User: I want to learn what makes a small protein bind this target better. The target is a Replication-relaxation protein from Clostridiaceae, possibly only one domain of it, and the binder is a 63-residue minibinder.
Target sequence: MVTKRDKAALDFISKFQVASTSTLKELFYPSLRVAQRRLSTLVEHGEIKREREYINNEYIYFIKKPKQLRHRLLLTKFYKAIYNKIDIVSFENEVIIDNIRPDGLLAYRYKNKGYIAFVEVQISNVPLDLDKYKRLLKTERYKNYFPVFPKLIAITNQNAPQIKDFEIIKINEDMSNAGKLIK
Starting design: MKLRIKDIKQVNKILREALEENRSVNSEDLREAVESFAGKTGDKELVEEMLEILEFMLEVIED

A model of the two together, with the target as the first chain:
């Protein structure tokens, strides 16, 4: 029997393509024991698949194992780090904004003010591509989508450049400074 | 709330047209404009979604 919590977890896995036990427990289940039992039941019934992930030594769950596994796990780790610090209005990871495919588009509230942010995960040593966002601003085509130019959240262990064009918030891969979204 | 790009673009268009007319932002007039636009479809869920997008955008531009 699929419970209400199970449906929420399955929806999250479908949306983000993969999620760890610790993330699913934190978001949807009252305890690790309940999460492990329910997730194992969903695997046994064929709703999801799982495998053990080496870095954190825990199960990860998916419907179809996605490409860019580390990117997607970091994106869900970011979601877990912020979900109880801000009011997430929407977090979309399959949107196209003026030919830009950000890793996420985050809409959130904090202290009765709304914020919009692009989310980019950058694991490799290749510099973050800022030129597409600069063009979105310079051409003013962001105005077709948003009332203001969004912030850029860069999830990376590399240095993020500071520019005057728009706000860039660097969040470390361990999420130690995720509080930079709020004061 | 689920953000569909077409809905975001349409709500943003309504908001920007009101701002370009140099009117004070009147949230009730904006809600009526969104309801008039979305209500033509007969889709009550679309009306609710576009109104939620509008409310959020107003919270974004609020000083």
């Amino acid at each position: 029997m699929v419970t209400k919590r199970d449906k929420a977890a399955l929806d999250f896995i479908s949306k983000f393509q993969v999620a760890s036990t610790s993330t699913l427990k934190e978001l949807f289940y009252p305890s690790l024991r309940v999460a492990q039992r329910r997730l194992s039941t969903l695997v046994e019934h064929g709703e999801i698949k799982r495998e053990r992930e080496y870095i954190n030594n825990e199960y990860i769950y998916f419907i179809k194992k996605p490409k860019q596994l580390r990117h997607r796990l970091l994106l869900t780790k970011f979601y877990k780090a912020i979900y109880n610090k801000i009011d997430i209005v929407s977090f979309e990871n399959e949107v196209i904004i003026d030919n830009i495919r950000p890793d996420g588009l985050l809409a959130y509230r904090y202290k009765n003010k709304g914020y919009i942010a692009f989310v980019e995960v950058q694991i490799s040593n290749v510099p973050l591509d800022l030129d597409k966002y600069k063009r979105l601003l310079k051409t003013e085509r962001y105005k077709n989508y948003f009332p203001v130019f969004p912030k850029l959240i860069a999830i990376t262990n590399q240095n993020a450049p500071q520019i005057k064009d728009f706000e860039i918030i660097k969040i470390n891969e361990d999420m130690s400074n995720a509080g930079k979204l709020i004061k | 709330m689920k953000l569909r790009i077409k809905d975001i673009k349409q709500v943003n268009k309504i908001l920007r047209e009101a701002l370009e007319e140099n009117r004070s932002v009147n949230s009730e007039d904006l809600r009526e404009a969104v309801e008039s636009f979305a209500g033509k479809t007969g889709d009550k869920e679309l009306v609710e979604e576009m109104l939620e997008i509008l409310e959020f955008m107003l919270e974004v531009i609020e000083d």
Where does the binder sit?

Model: First, a caution: nothing here was measured in a laboratory; the structures and the binding outcomes are all computed. In the model, the binder uses its first loop, helix 1 and helix 3. Binder F56, on helix 3, covers a largely hydrophobic patch of target strands: V89, A107, Y108, R109, G114, Y115 and I116. Nearby, binder E59 forms a salt bridge with target R109. Helix 1 lies along target residues K143 to P147, where N12 and R16 make side-chain hydrogen bonds to the target's backbone. Binder M1 and L3 reach V89 and S90.

User: Trial 1 is I61W. I61 is on helix 3 of the binder and touches target P147. Is this substitution worth pursuing for binding?

Model: No, it is predicted to bind worse, so the starting design remains the working design. W61 still rests against P147, but neighbouring V60 loses its backbone hydrogen bond to K113 and its contact with V148. Tryptophan is much larger than isoleucine, so its bulk probably disturbs the fit around it.

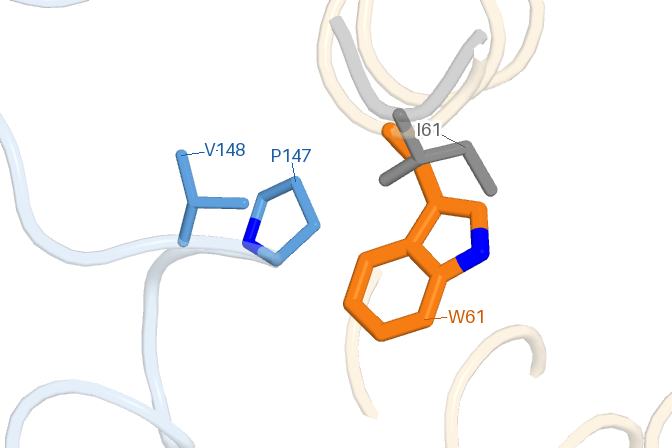
Close-up of I61W, with the old side chain in gray, the new one in orange and target residues P147 and V148 in blue. Each close-up shows one of several predicted models, with close polar atoms joined by dashes; the text follows the consensus of the predictions, so the two can differ.

User: Trial 2 is F56D, in the middle of that hydrophobic patch. F56 touches seven target residues, from V89 across to I116. Does the variant bind more tightly than the working design?

Model: No; binding is predicted to be far weaker, and the substitution is dropped. The model can't place this variant reliably, so there are no new contacts to interpret. A likely reason is that aspartate, small and charged, is a poor replacement for a large hydrophobic ring on this surface.

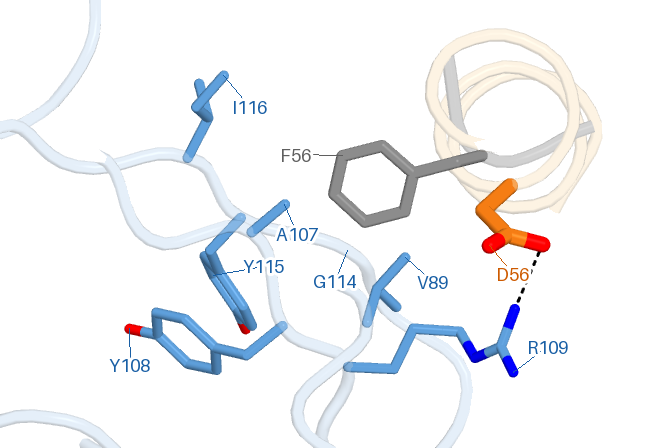
Close-up of F56D with target residues V89, A107, Y108, R109, G114, Y115 and I116.

User: Trial 3 goes back to the same position with F56V, which is smaller but also hydrophobic. Is that bad news for binding?

Model: Neither good nor bad: predicted binding is about the same, and the working design stays as it was. V56 keeps only V89, R109 and G114. Elsewhere, M1 and L3 lose their contacts with V89 and S90, while L15 gains P147 and V60 gains Y115. Valine's hydrophobic character may be enough here, although the contacts alone don't explain why so many losses cost so little.

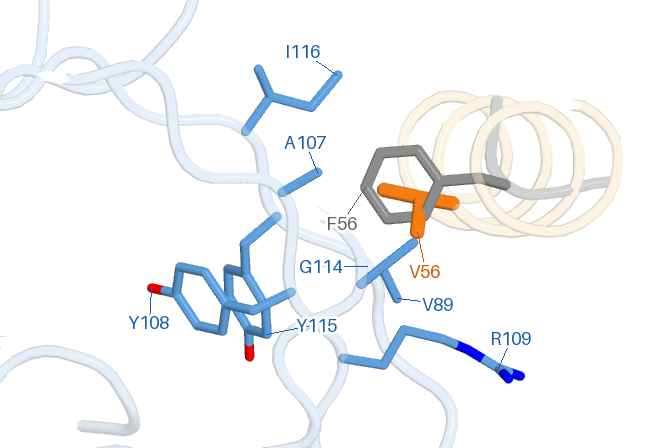
Close-up of F56V with target residues V89, A107, Y108, R109, G114, Y115 and I116.

User: Trial 4 combines L3M, I5P and R16L. L3 touches S90, and I5 touches V95, I97 and Y145. R16 hydrogen-bonds to the backbone of K143, F146 and P147, but its positive charge also lies close to that of K143. How does the variant compare in affinity?

Model: It is predicted to outperform the working design and takes its place, so M3, P5 and L16 are carried forward. M3 touches S90 and A107, P5 keeps V95 and I97, and L16 keeps K143 and P147 without the hydrogen bonds. N12 adds a side-chain hydrogen bond to the backbone of F146. Removing a positive charge beside K143 may help, but the three substitutions came together and none can be credited alone.

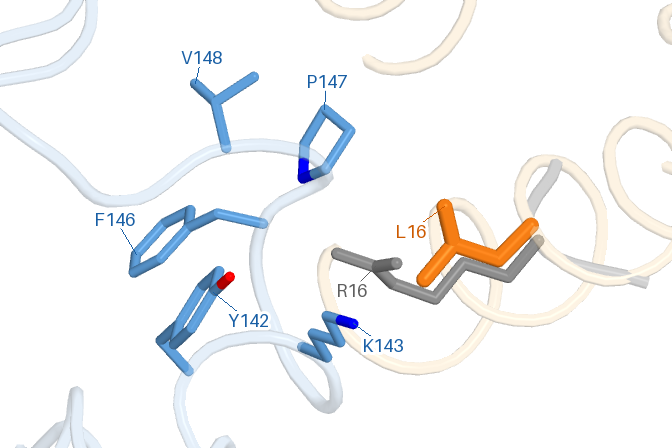
Close-up of R16L with target residues Y142, K143, F146, P147 and V148.

User: Trial 5 puts M1D, I8N and K9L on the new working design. M1 touches V89 and makes a backbone hydrogen bond to S90, I8 touches Y145 and F146, and K9 touches N144 and Y145. Is this worth pursuing?

Model: No, it is predicted to bind far worse, and the working design is kept. D1 and N8 have no lasting contact with the target, and L9 keeps only Y145. L15, F56 and M57 each lose a contact too. Putting polar or charged side chains where M1 and I8 made hydrophobic contacts probably hurts, though the trial can't divide the blame.

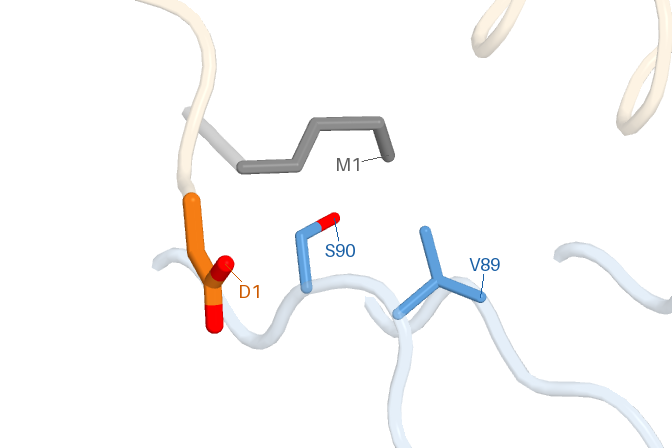
Close-up of M1D with target residues V89 and S90.

User: Trial 6 is E59D alone. E59 touches R109, forms a salt bridge with it, and shares a backbone hydrogen bond with G114. Does the shorter acid bind more tightly?

Model: No, binding is predicted to be essentially unchanged, and the working design keeps E59. D59 retains both the salt bridge and the backbone hydrogen bond, losing only some side-chain packing against R109. The preserved negative charge is the likely reason so little changes.

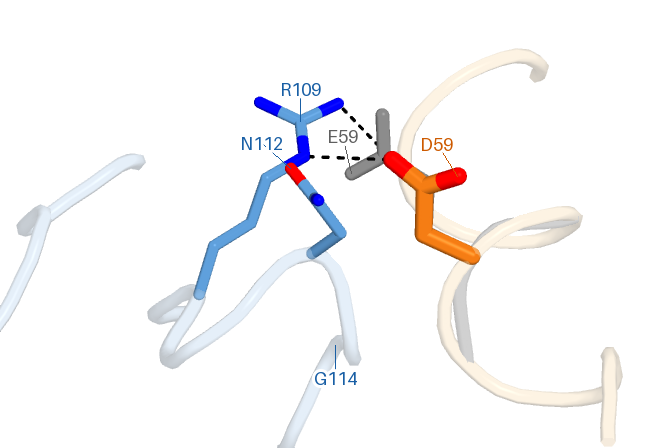
Close-up of E59D with target residues R109, N112 and G114.

User: Trial 7 is K2V, in the first loop. K2 only grazes S90 and E92. Would the substitution be bad news for binding?

Model: No, it looks neutral: predicted binding is about the same, and K2 stays. V2 makes the same marginal contacts with S90 and E92. A side chain that contributes so little can probably be exchanged at little cost.

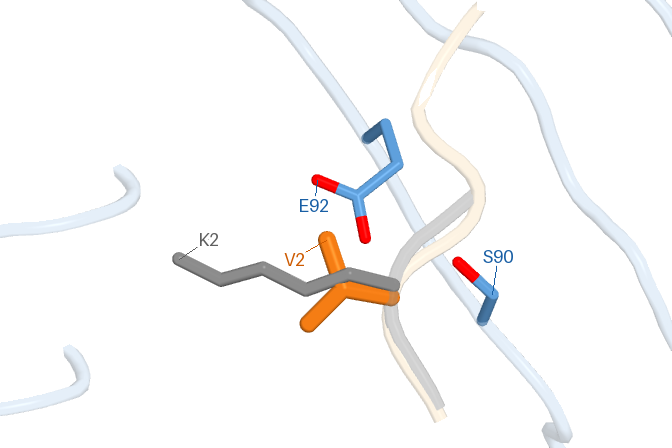
Close-up of K2V with target residues S90 and E92.

User: Trial 8 joins K9F, N12D and V60F. K9 touches N144 and Y145. N12 hydrogen-bonds to the backbone of K143 and F146 and touches Y145, F146 and P147. V60 makes a backbone hydrogen bond to K113 and touches G114, I116 and V148. How does the variant compare with the working design?

Model: It is predicted to fall far short, so the working design stands. The complex can't be modelled with confidence, which leaves no new contacts to read. Phenylalanine may be too bulky for the place V60 fills, but the trial doesn't separate that from the changes at K9 and N12.

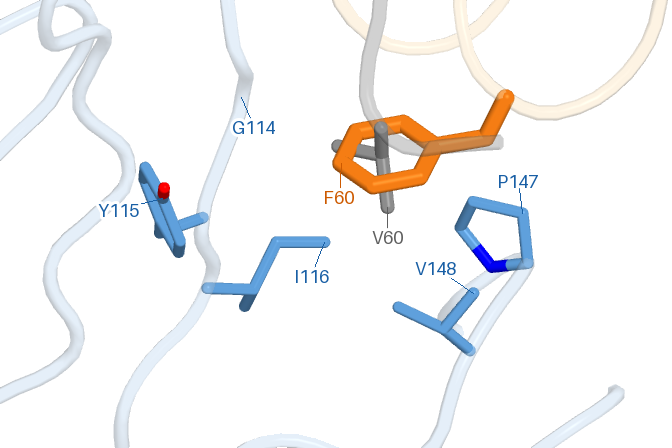
Close-up of V60F with target residues G114, Y115, I116, P147 and V148.

User: Trial 9 is M1G, a single substitution at the residue that touches V89 and hydrogen-bonds through its backbone to S90. Is it worth pursuing?

Model: No, the prediction is worse binding, and M1 is retained. G1 has only slight contact with V89, S90 and E92, and M57 loses I116. Glycine has no side chain to offer V89, which probably accounts for much of the loss.

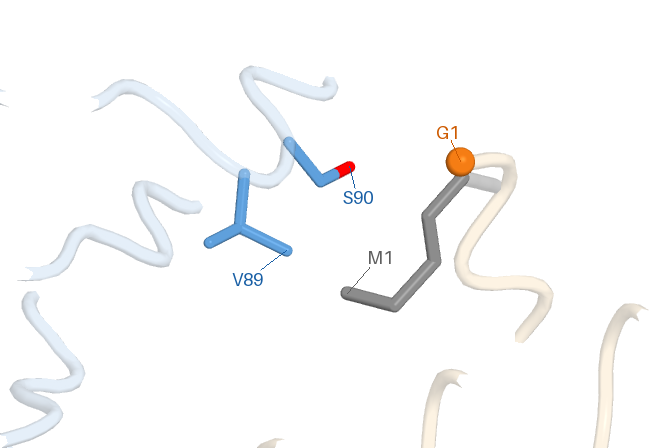
Close-up of M1G with target residues V89 and S90.

User: Trial 10 is N12P, on helix 1. N12 makes side-chain hydrogen bonds to the backbone of K143 and F146, and touches Y145, F146 and P147. Does proline there bind more tightly?

Model: No; binding is predicted to be far weaker, and N12 stays. P12 has no stable contact with the target, and F56 loses Y115. Proline's side chain can't form the hydrogen bonds that asparagine made, a likely part of the cost.

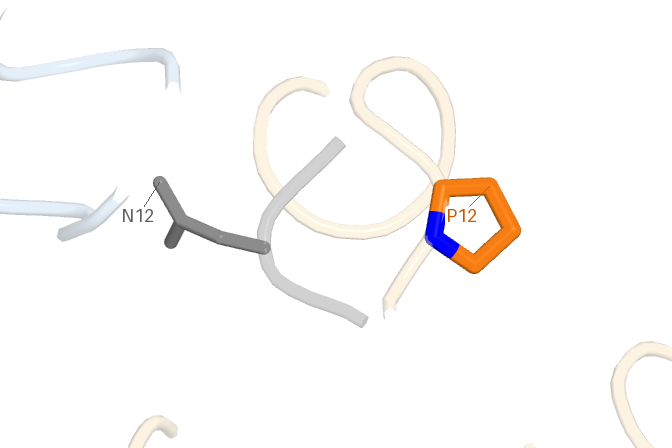
Close-up of N12P, with the old binder laid onto the new pose and no target residue close enough to be drawn.

User: Trial 11 groups K2E, K9S and N12K. K2 grazes S90 and E92, K9 touches N144 and Y145, and N12 has the hydrogen bonds and contacts we just discussed. Is this trio bad news?

Model: Yes, binding is predicted to be far worse, and the working design is unchanged. E2 sits much as K2 did, S9 only brushes N144, and K12 keeps one of the two backbone hydrogen bonds, to F146. L15 and L16 lose P147, and L16 also loses K143. K12 brings a positive charge next to K143, which may contribute, but the three effects can't be separated.

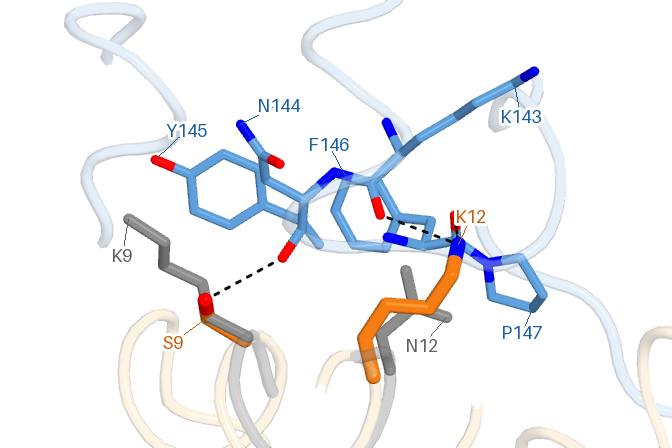
Close-up of N12K and K9S with target residues K143, N144, Y145, F146 and P147.

User: Trial 12 is N12R, F56M and E62G. N12 holds the K143–P147 stretch, F56 covers the hydrophobic patch, and E62 makes a backbone hydrogen bond to K113. How does its affinity compare?

Model: It is predicted to fall far short, and none of the three is kept. Again the model gives no trustworthy placement, so the contacts can't explain the result. Arginine would add positive charge near K143, a plausible problem, but the trial doesn't show which substitution matters most.

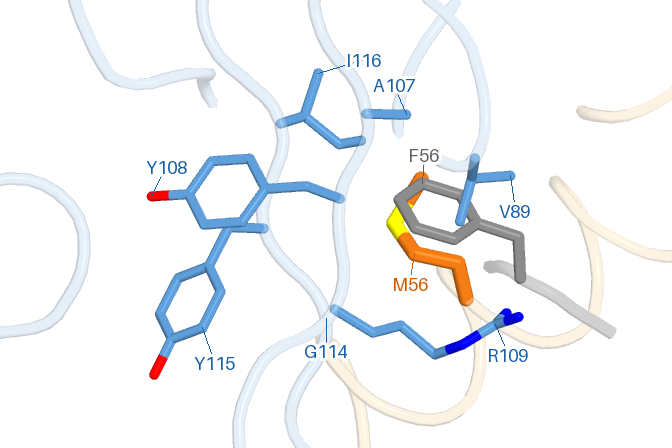
Close-up of F56M with target residues V89, A107, Y108, R109, G114, Y115 and I116.

User: Trial 13 is P5L, I8K and E59Y. P5 touches V95 and I97, I8 touches Y145 and F146, and E59 has its salt bridge with R109 and backbone hydrogen bond with G114. Is it worth pursuing?

Model: No, it is predicted to bind far worse, and the working design remains. L5 shifts to Y145. K8 gains a salt bridge with E92 but gives up its hydrophobic contacts. Y59 touches R109 and N112 and keeps the backbone hydrogen bond, but tyrosine has no negative charge to pair with R109. That loss may matter, though M1, M3 and F56 lose contacts as well and the causes remain mixed.

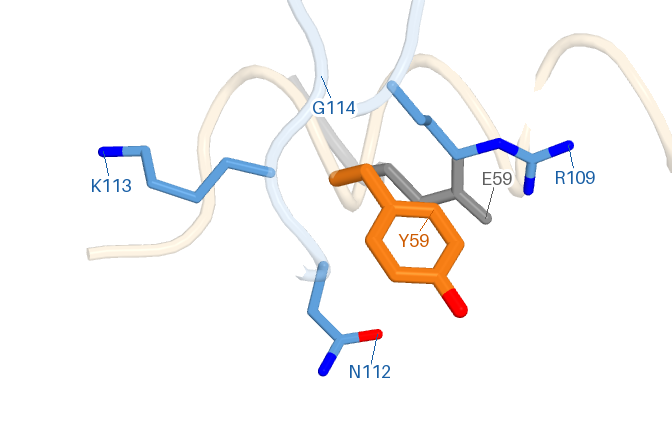
Close-up of E59Y with target residues R109, N112, K113 and G114.

User: Trial 14 is P5T, L15R and V60T. P5 touches V95 and I97, L15 touches P147, and V60 hydrogen-bonds through its backbone to K113 while touching G114, I116 and V148. Does this variant bind more tightly?

Model: No; weaker binding is predicted, and the working design holds. T5 gains a side-chain hydrogen bond to the backbone of I96 and a contact with Y145, and R15 still touches P147. T60 loses the hydrogen bond to K113 and the contact with V148, while N12 loses its hydrogen bond to F146. Threonine is more polar than valine and may suit that hydrophobic contact less well, but this trial doesn't isolate it.

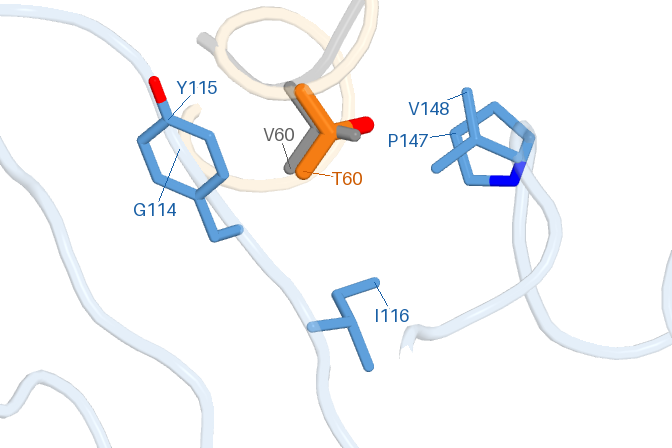
Close-up of V60T with target residues G114, Y115, I116, P147 and V148.

User: Trial 15 is M57Y alone, on helix 3. M57 touches I116 and P147. Is the substitution bad news for binding?

Model: No, it's good news: better binding is predicted, and Y57 joins the working design. Y57 keeps I116 and P147, adds Y145 and F146, and makes a side-chain hydrogen bond to the backbone of Y145. M3 also gains F146, while L16 loses P147. Tyrosine combines an aromatic ring with a polar hydroxyl group, which probably suits this mixed surface.

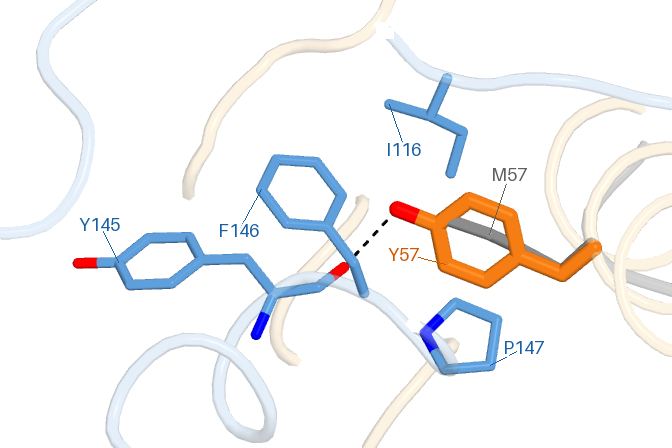
Close-up of M57Y with target residues I116, Y145, F146 and P147.

User: Trial 16 puts K9Q, Y57D and E59D on that design. K9 touches N144 and Y145, Y57 has the contacts you just listed, and E59 pairs with R109. How does the variant compare?

Model: It is predicted to fall far short, so Y57 and its neighbours stay. The model finds no dependable pose. E59D was neutral alone in trial 6, so suspicion shifts to the other two. Aspartate lacks tyrosine's ring, a likely handicap at position 57, but K9Q can't be ruled out.

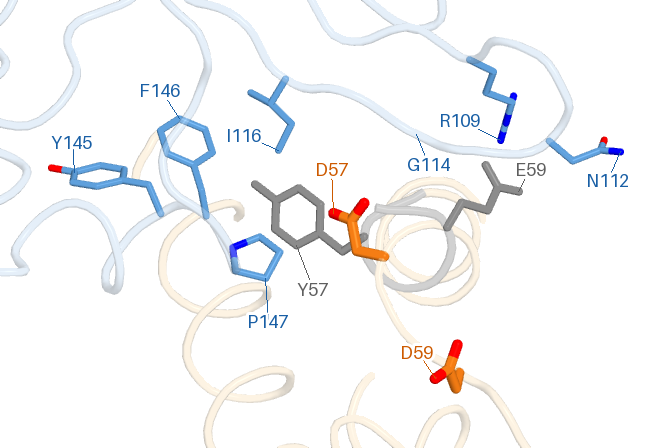
Close-up of Y57D and E59D, with the variant laid onto the earlier design's pose and target residues R109, N112, G114, I116, Y145, F146 and P147.

User: Trial 17 is K2R, E59D and E62K. K2 grazes S90 and E92, E59 has its salt bridge and backbone hydrogen bond, and E62 hydrogen-bonds to K113 through its backbone. Is the trio worth pursuing?

Model: Not for binding; the prediction is about the same, and the working design is unchanged. R2 sits much as K2 did, and D59 keeps the salt bridge and backbone hydrogen bond. K62 keeps its backbone hydrogen bond and adds a side-chain one to the backbone of N112. V60 gains P147, but M3 loses F146. The main polar links survive, which probably explains the small effect.

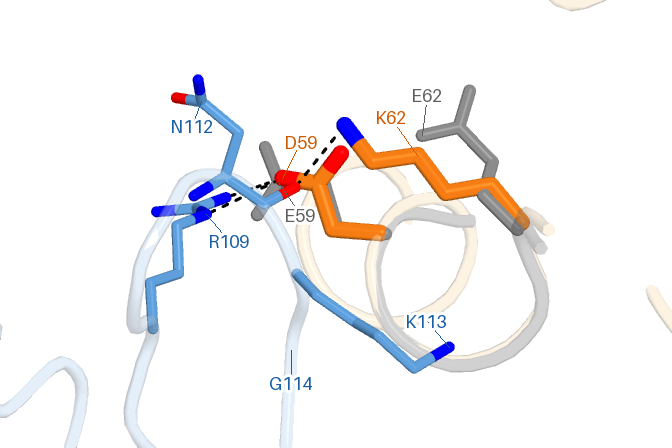
Close-up of E59D and E62K with target residues R109, N112, K113 and G114.

User: Which design comes out best, then?

Model: The one from trial 15, which is predicted to bind better than the start. It carries L3M, I5P, R16L and M57Y.
Final design: MKMRPKDIKQVNKILLEALEENRSVNSEDLREAVESFAGKTGDKELVEEMLEILEFYLEVIED

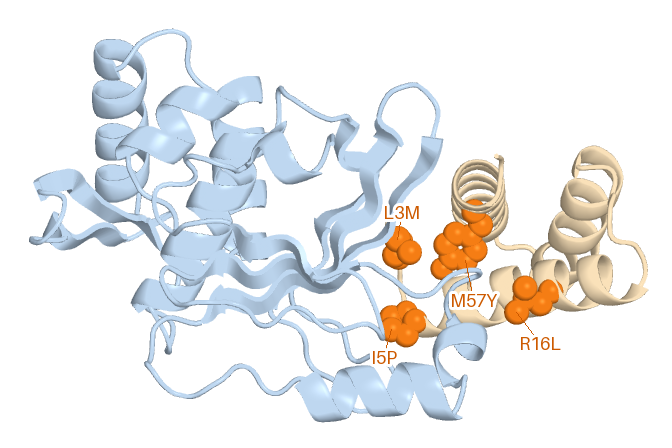
The whole final complex, with the target in pale blue, the binder in pale orange and the side chains that differ from the start as orange spheres.

User: What does this target want from a binder?

Model: The predictions favor a hydrophobic side chain at position 56, over the patch from V89 to I116. Phenylalanine and valine score alike there, aspartate fares far worse, and methionine was tried only in a failing group. At 57, tyrosine is the clearest gain, since it was tested alone. Position 1 favors methionine over glycine.

At 12, asparagine is the safest choice: proline alone is far worse, and every group that replaced N12 with aspartate, lysine or arginine also did far worse. At 59, keep an acid facing R109; glutamate and aspartate appear interchangeable. I61 is better left than enlarged to tryptophan.

Other lessons are less certain. M3, P5 and L16 helped as a group, which fits avoiding extra positive charge near K143 but doesn't prove it. I8, K9 and V60 changed only within groups that lost, so keeping them is cautious rather than proven. Position 2 is tolerant of valine, and of arginine within a neutral group, while E62K was harmless in that same group. Above all, the predictions advise against placing a charge in the hydrophobic patch, or giving up N12's hydrogen bonds.